Substitutions in a minibinder against a Paenibacillus helix-turn-helix protein

The target is a helix-turn-helix protein from Paenibacillus: MYVLNVTAVDKNTFSLSEARDRKGMTIAEASNALNISAEELVTYERDSSEMGFKLAIKMGELYSLPLHKMDFSE

The starting minibinder is: DDDEEEAVKKAEKLARLFVKDDDNEEEIEEDFRVFLRVFFSIFGIPPFTIPLTKEEIEEMKEKLKKNPEKVIEILKELIKKAQ

Co-folded model of the target and the binder:
Amino acid sequence: MYVLNVTAVDKNTFSLSEARDRKGMTIAEASNALNISAEELVTYERDSSEMGFKLAIKMGELYSLPLHKMDFSE
Amino acid sequence: DDDEEEAVKKAEKLARLFVKDDDNEEEIEEDFRVFLRVFFSIFGIPPFTIPLTKEEIEEMKEKLKKNPEKVIEILKELIKKAQ
């Protein structure tokens, strides 16, 4: 029996820029590793509403941070 | 109540990310598995498998595209049917 309920919510999250800073990466390094332009990365860090799930997965892998701990602002 | 509201908002944002991508048939099953793992992590629920065909996953994704705010309702129905 599977029930969706709130048992423990992890409130300790990082914005995209905080996640990158935590890993010690510059915009240039991260955008290159993600295979996107620096302008795209800056835009997504400011507003992730147009960002896709595959890129979010790559960010989590690159920044060594589970996706549920990342804040995808809109 | 505030914690639940936060989890619901995170789940809706996750659903919007998931539907932004145009997955091909080779990617859809893996992407769905990752999506479910992250979704359940928001609520602190251990991961488990929902056995769906590629066609069922695509159908669910289309429902989410139309109403991403209903992600919790859509997934609850799916889990209920899998029992």
């Amino acid at each position: 029996m599977y029930v969706l309920n709130v048992t423990a919510v992890d409130k300790n999250t990082f914005s995209l820029s905080e996640a990158r800073d935590r890993k010690g990466m510059t915009i240039a390094e991260a955008s290159n590793a993600l295979n996107i332009s620096a302008e795209e990365l800056v835009t997504y860090e400011r507003d992730s509403s147009e960002m896709g799930f595959k890129l979010a997965i790559k960010m989590g892998e690159l920044y060594s941070l589970p996706l549920h701990k990342m804040d995808f602002s809109e | 109540d505030d914690d639940e509201e936060e989890a619901v908002k995170k789940a809706e944002k996750l659903a919007r990310l998931f539907v932004k991508d145009d997955d091909n048939e080779e990617e859809i099953e893996e992407d769905f598995r990752v999506f479910l793992r992250v979704f359940f992590s928001i609520f602190g629920i251990p991961p488990f498998t929902i056995p769906l065909t590629k066609e069922e996953i695509e159908e669910m994704k289309e429902k989410l595209k139309k109403n991403p705010e209903k992600v919790i309702e859509i997934l609850k129905e799916l889990i209920k049917k899998a029992q």

Every structure and every effect on binding described here is a computed prediction rather than a measurement.

1. The first step makes V38T/F43V. Binder Val38 rests against target Leu67 and His68, while Phe43 meets target Val6 and makes a backbone hydrogen bond to Thr7. For this variant, binding is predicted to persist unchanged, and the starting design remains the running best. Thr38 keeps the same partners, probably because it shares valine's branched shape. Val43 only grazes target Leu4, and the binder shifts its position.

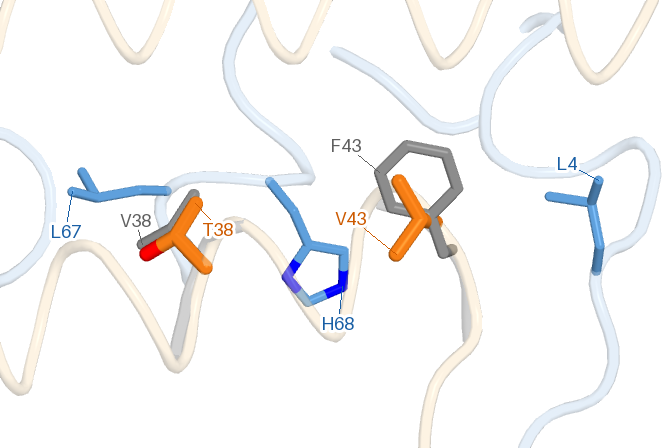
V38T/F43V near target Leu4, Leu67 and His68, with the old binder laid onto the new pose, old side chains gray, new ones orange and target residues blue. Throughout, dashed lines are the polar contacts of just the one model drawn; only those that persist from model to model count as bonds in the text.

2. F40V/F48V replaces binder rings that lie against target Leu4 and Tyr2, respectively. The binder with these substitutions is expected to match the running best, which stays. Neither valine holds a steady contact, but binder Phe43 now reaches target Leu4, which may partly compensate.

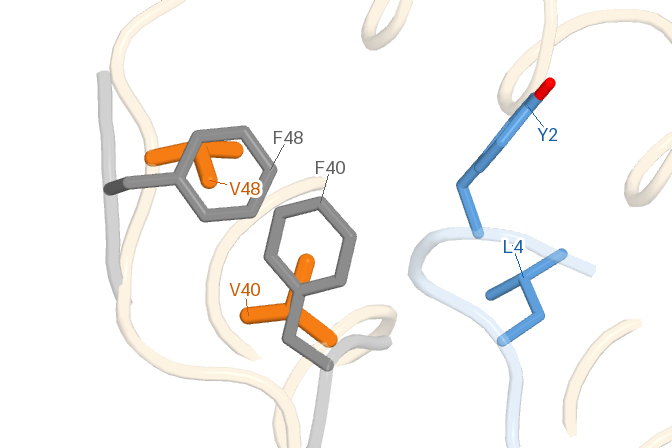
F40V/F48V beside target Tyr2 and Leu4.

3. D3E lengthens an acid in the binder's first helix that touches target Val9 and forms a salt bridge with Lys11. Predicted binding after D3E is about the same, and aspartate stays. Glu3 loses target Val9 but keeps the salt bridge, suggesting that either acid can supply the charge.

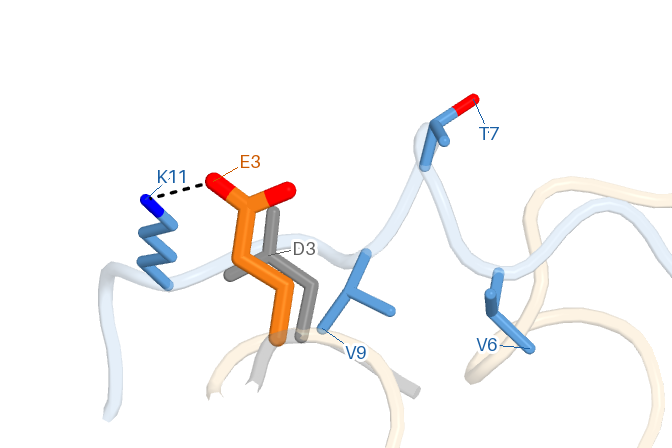
D3E with target Val6, Thr7, Val9 and Lys11.

4. K10R/D31N alters binder Lys10, which hydrogen-bonds to the backbone of target Asp10, and binder Asp31, which pairs with target Lys54. The variant's modelled affinity rises above that of the running best, and both substitutions carry forward. Arg10 bonds to the backbones of target Asp10 and His68 and leans on Thr13, while Asn31 gives up the salt bridge. Arginine's broad guanidinium group plausibly ties separate stretches of the target together, although neither substitution is tested alone.

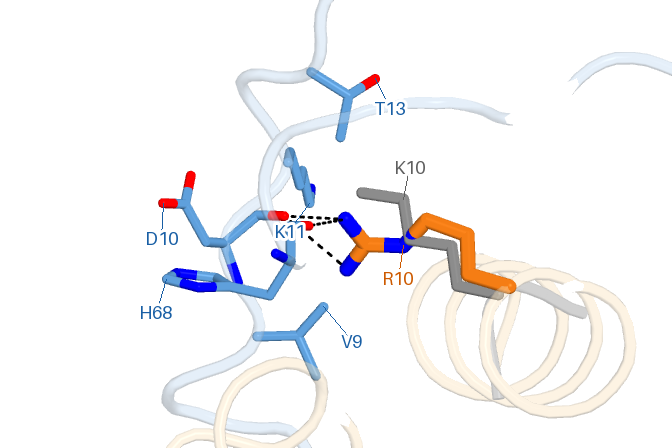
K10R among target Asp10, Thr13 and His68.

5. D21M/N31Q changes the binder's first loop and second helix. Asp21 nestles against target Gly52, Phe53 and Lys54, hydrogen-bonding to the backbone at Phe53 and Lys54, which binder Asn31 merely brushes. For this variant, predicted binding deteriorates sharply, and the pair is dropped. No reliable bound arrangement emerges. Methionine cannot reproduce a carboxylate's hold on backbone amides, a likely cause, though Gln31 may contribute.

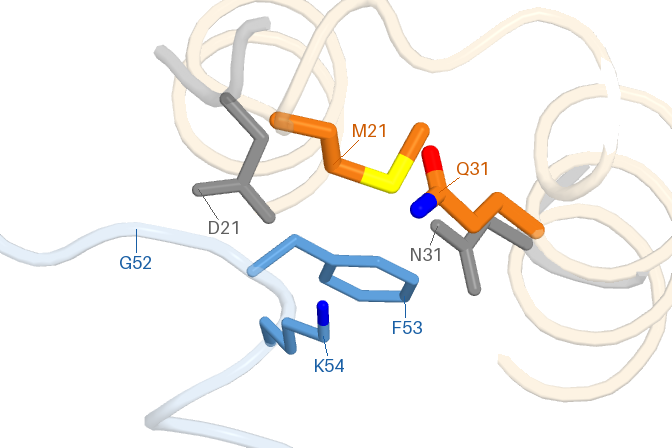
D21M/N31Q with target Gly52, Phe53 and Lys54.

6. L14R puts a charge in the binder's first helix, where leucine lies against target Phe53. The binder with L14R is predicted to underperform the running best by a wide margin and is set aside. Arg14 reaches target Phe72 and bonds to the backbones of Leu67 and Met70, but leaves Phe53. The new bonds apparently cannot repay the cost of placing a charge in a hydrophobic patch.

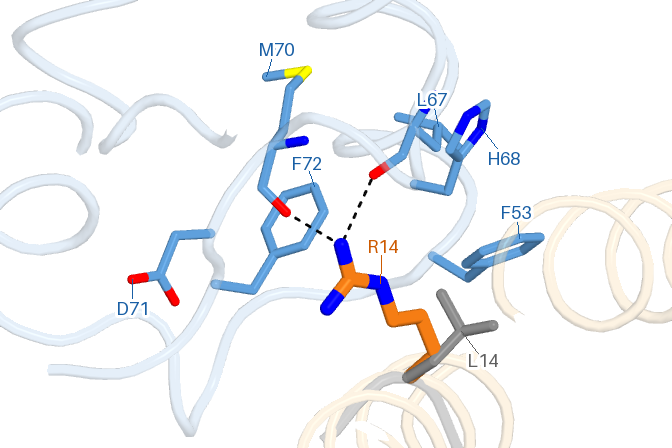
L14R among target Phe53, Leu67, Met70 and Phe72.

7. E4I/D21E replaces binder Glu4, which touches target Val6, and lengthens Asp21, the acid gripping the target backbone at Phe53 and Lys54. Computed binding after this step is weaker, so neither substitution is kept. Ile4 finds no lasting partner. Glu21 retains the hydrogen bonds, but binder Leu17 loses its backbone bond to target Phe53, and binder Asp23 its salt bridge to target Lys54. The extra methylene may displace the loop, though its effect cannot be separated from that of E4I.

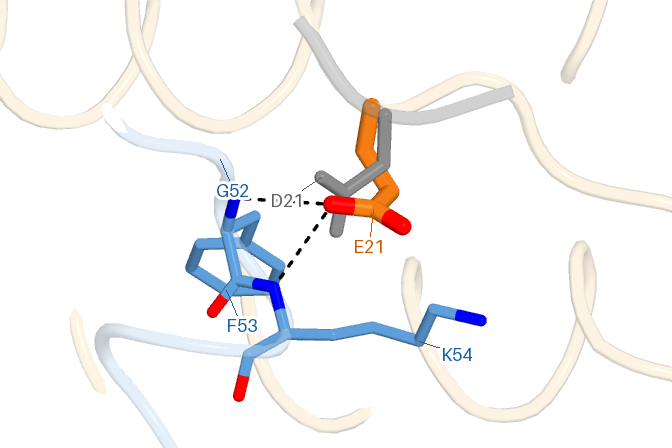
D21E beside target Gly52, Phe53 and Lys54.

8. F18N/I42V shrinks binder Phe18, which meets target Phe53, and binder Ile42, which meets target His68. The variant's predicted affinity sinks far below that of the running best, which stands. The binder cannot be placed with confidence, so its new contacts are unknown. Trading an aromatic ring for a small polar amide seems more disruptive than trimming a methyl group, but either could matter.

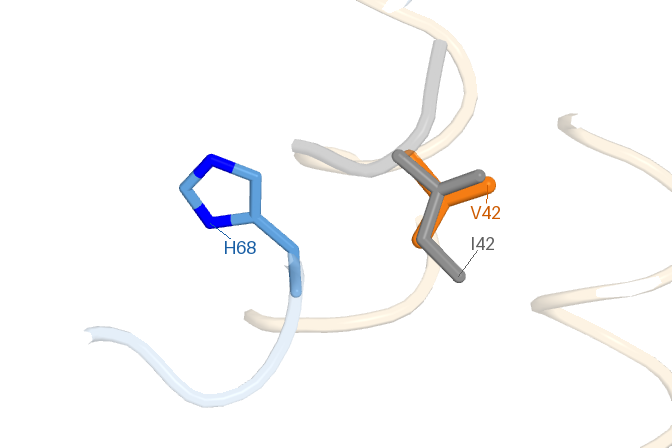
I42V near target His68, with the variant laid onto the earlier design's pose.

9. F35M exchanges a ring in the binder's second helix that also presses on target Phe53. For the F35M variant, modelled binding persists essentially unchanged, and the substitution is not adopted. Met35 keeps that contact, which suggests that a nonpolar side chain can serve here without being aromatic.

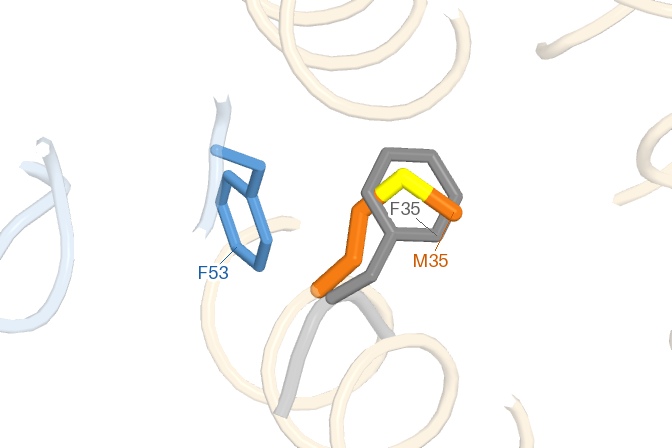
F35M next to target Phe53.

10. F18N/S41P removes the binder's Phe18 ring from target Phe53 and replaces binder Ser41, which sits against target His68. This binder is expected to underperform the running best severely and is discarded. It yields no dependable model of the complex. Proline may distort the second helix, but the similar result in step 8 points toward the shared F18N, without isolating it.

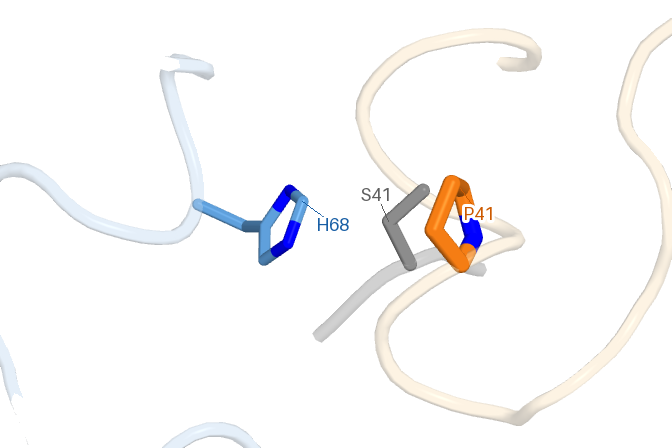
S41P next to target His68.

11. K76Q neutralizes a lysine in the binder's fourth helix that only skims target Met1 and Leu4. Binding after K76Q is computed to be about the same, and lysine stays. Gln76 is just as loosely engaged, near target Tyr2, Val3 and Leu4, so probably little is gained or lost.

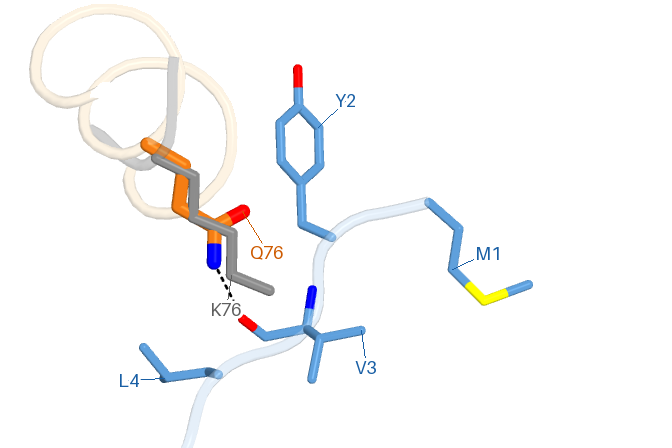
K76Q alongside target Met1, Tyr2, Val3 and Leu4.

12. L17K changes a residue in the binder's first helix that lies against target Phe53 and Phe72 and shares a backbone hydrogen bond with Phe53. The variant's expected affinity rises above that of the running best, which it replaces. Lys17 preserves those contacts, touches target Met51 and Gly52, hydrogen-bonds to Ser48 and forms a salt bridge with Glu74. Its hydrocarbon stem appears to do leucine's work while its charged tip reaches polar partners beyond the hydrophobic patch.

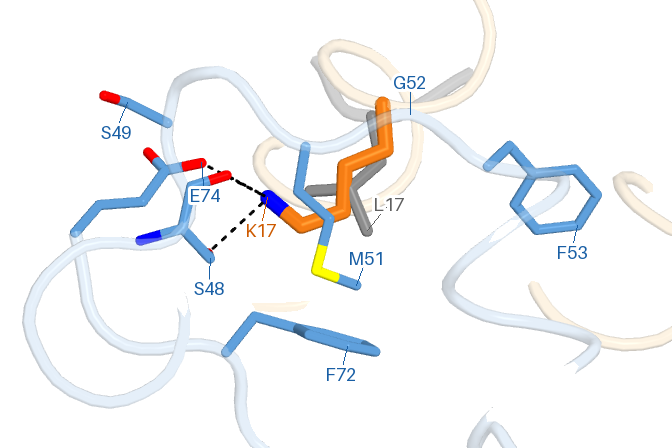
L17K among target Ser48, Phe53, Phe72 and Glu74.

13. F35L/L75F alters binder Phe35, a neighbor of target Phe53, and binder Leu75, which has no stable contact with the target. For this variant, predicted binding improves, and both substitutions carry forward. Leu35 still meets target Phe53, Phe75 lightly touches target Leu4, and binder Leu14 gains target Phe72. Subtle repacking is possible, but the contacts do not clearly explain the gain or assign it to either substitution.

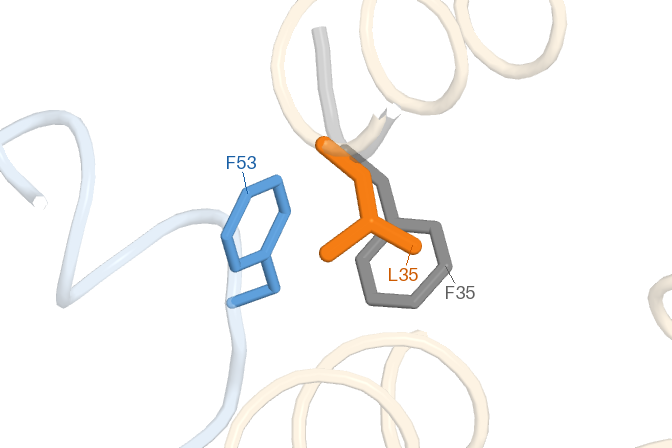
F35L beside target Phe53.

14. L14N/I45V replaces binder Leu14, now against target Phe53 and Phe72, and shortens Ile45, a binder loop residue on target Tyr2. This binder is predicted to fall far short of the running best and is not retained. Its position on the target is uncertain. Together with step 6, the result suggests that position 14 needs a nonpolar side chain, although I45V may add to the loss.

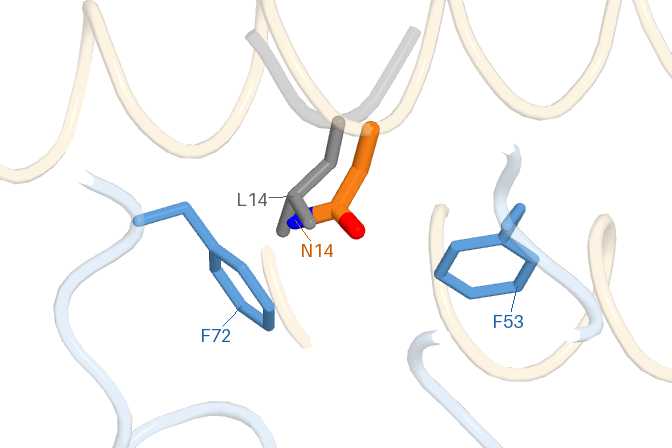
L14N near target Phe53 and Phe72, with the variant laid onto the earlier design's pose.

15. L35F/G44L restores the ring where binder Leu35 meets target Phe53 and adds a side chain to a loop glycine that scarcely reaches target Ala8. Modelled binding after this step is about the same, and the running best stays. Phe35 keeps its partner, and Leu44 spreads over target Ala8, Val9 and Asp10. The added contact brings no evident benefit, unless the substitutions offset each other.

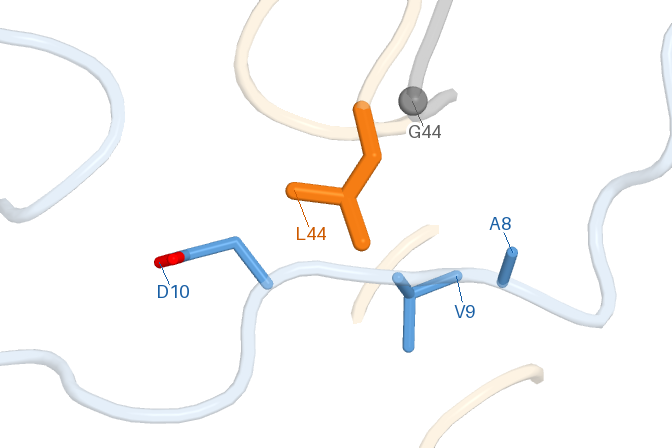
G44L with target Ala8, Val9 and Asp10.

16. P46V/K76A replaces a binder loop proline with no consistent target contact, along with Lys76, which now rests on target Leu4. The variant's computed affinity sinks below that of the running best, and the pair is dropped. Val46 stays unengaged and Ala76 touches target Tyr2, while binder Arg16 and Lys17 lose their salt bridges to target Glu74. Those indirect losses may account for the decline, but cannot be traced to either substitution.

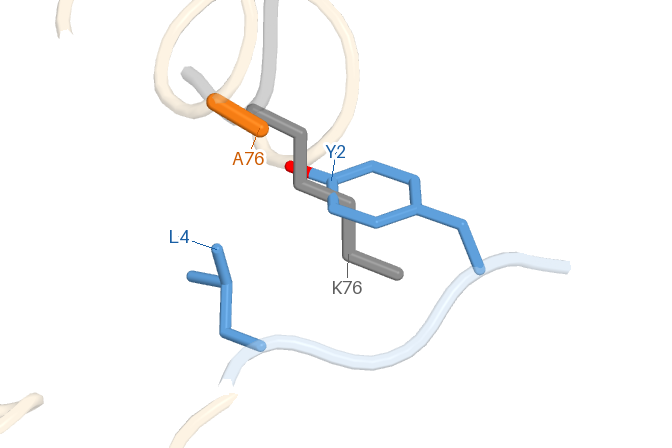
K76A near target Tyr2 and Leu4.

17. K76E reverses the charge of the same binder lysine beside target Leu4. For the K76E variant, binding is predicted to deteriorate, so lysine remains. Glu76 contacts target Val3 and Leu4, but binder Lys17 loses a hydrogen bond to target Ser48 and its salt bridge to Glu74. Since glutamine is tolerated in the earlier design of step 11, the cause may be this disturbance elsewhere more than a strict need for positive charge.

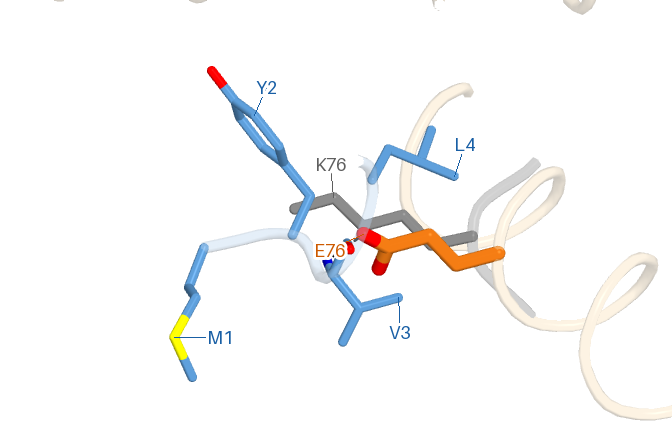
K76E alongside target Met1, Tyr2, Val3 and Leu4.

18. K13R changes a lysine in the binder's first helix that hydrogen-bonds to the backbone of target Phe72 and leans on Glu74. The binder with K13R is expected to match the running best, which is kept. Arg13 stays against target Glu74 without the backbone bond, suggesting that this bond contributes little.

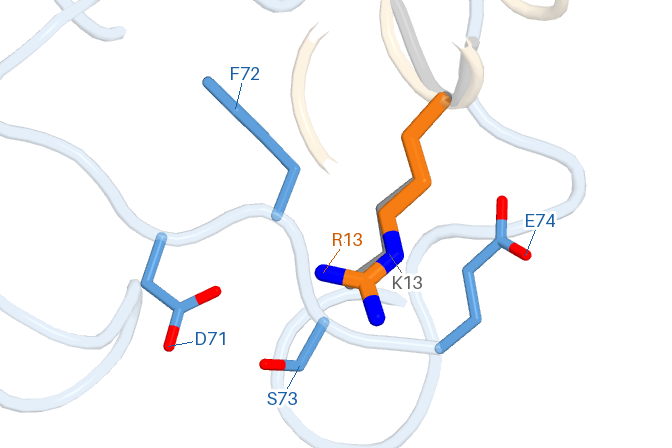
K13R with target Asp71, Phe72, Ser73 and Glu74.

19. K17L/Q83V removes the binder lysine that spans target Ser48, Gly52, Phe53, Phe72 and Glu74, and replaces the terminal glutamine that brushes target Met1 to Val3. Predicted binding after this step is weaker, and neither substitution is kept. Val83 settles on target Tyr2. Leu17 holds target Phe53 and Phe72 but cannot bond to Ser48 or Glu74, and binder Lys13 and Arg16 also lose that glutamate. Step 12 supports the loss of this polar network as the likely cause.

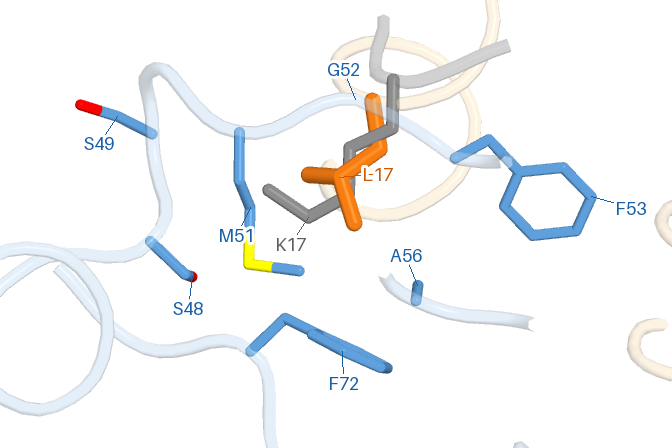
K17L among target Ser48, Met51, Phe53 and Phe72.

The overall best design carries K10R/L17K/D31N/F35L/L75F and is predicted to bind far better than the start: DDDEEEAVKRAEKLARKFVKDDDNEEEIEENFRVLLRVFFSIFGIPPFTIPLTKEEIEEMKEKLKKNPEKVIEIFKELIKKAQ

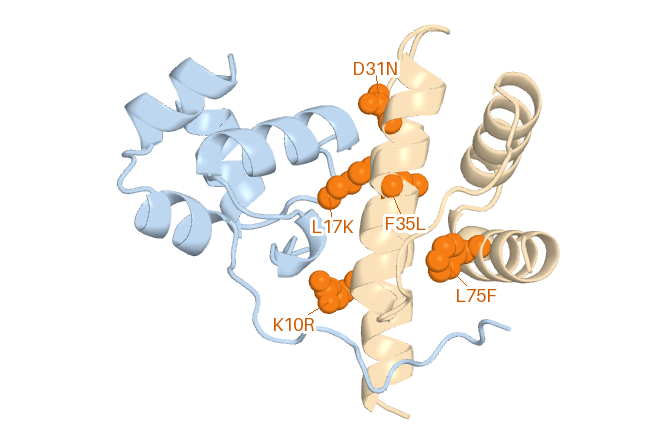
The whole final complex, with the target pale blue, the binder pale orange and side chains that differ from the start shown as orange spheres.

The predictions favor a binder that surrounds target Phe53 with nonpolar side chains: leucine at 14, phenylalanine at 18, the untested valine at 34, and leucine, phenylalanine or methionine at 35. Around that patch they favor polar groups of suitable reach. Binder Lys17 has the clearest support, combining nonpolar contact with bonds to target Ser48 and Glu74. The short Asp21 and long Arg10 of the binder both grip target backbone, although their evidence comes from paired substitutions.

The predictions are more permissive at binder positions 3, 13, 38, 40, 43 and 48. They disfavor arginine at 14 and glutamate at 76, as well as variants that put asparagine at 14 or 18, lengthen residue 21 or lose the salt bridges to target Glu74. Extra contacts alone are a poor guide to predicted affinity, which appears to depend on keeping the hydrophobic center intact while adding polar bonds at its rim.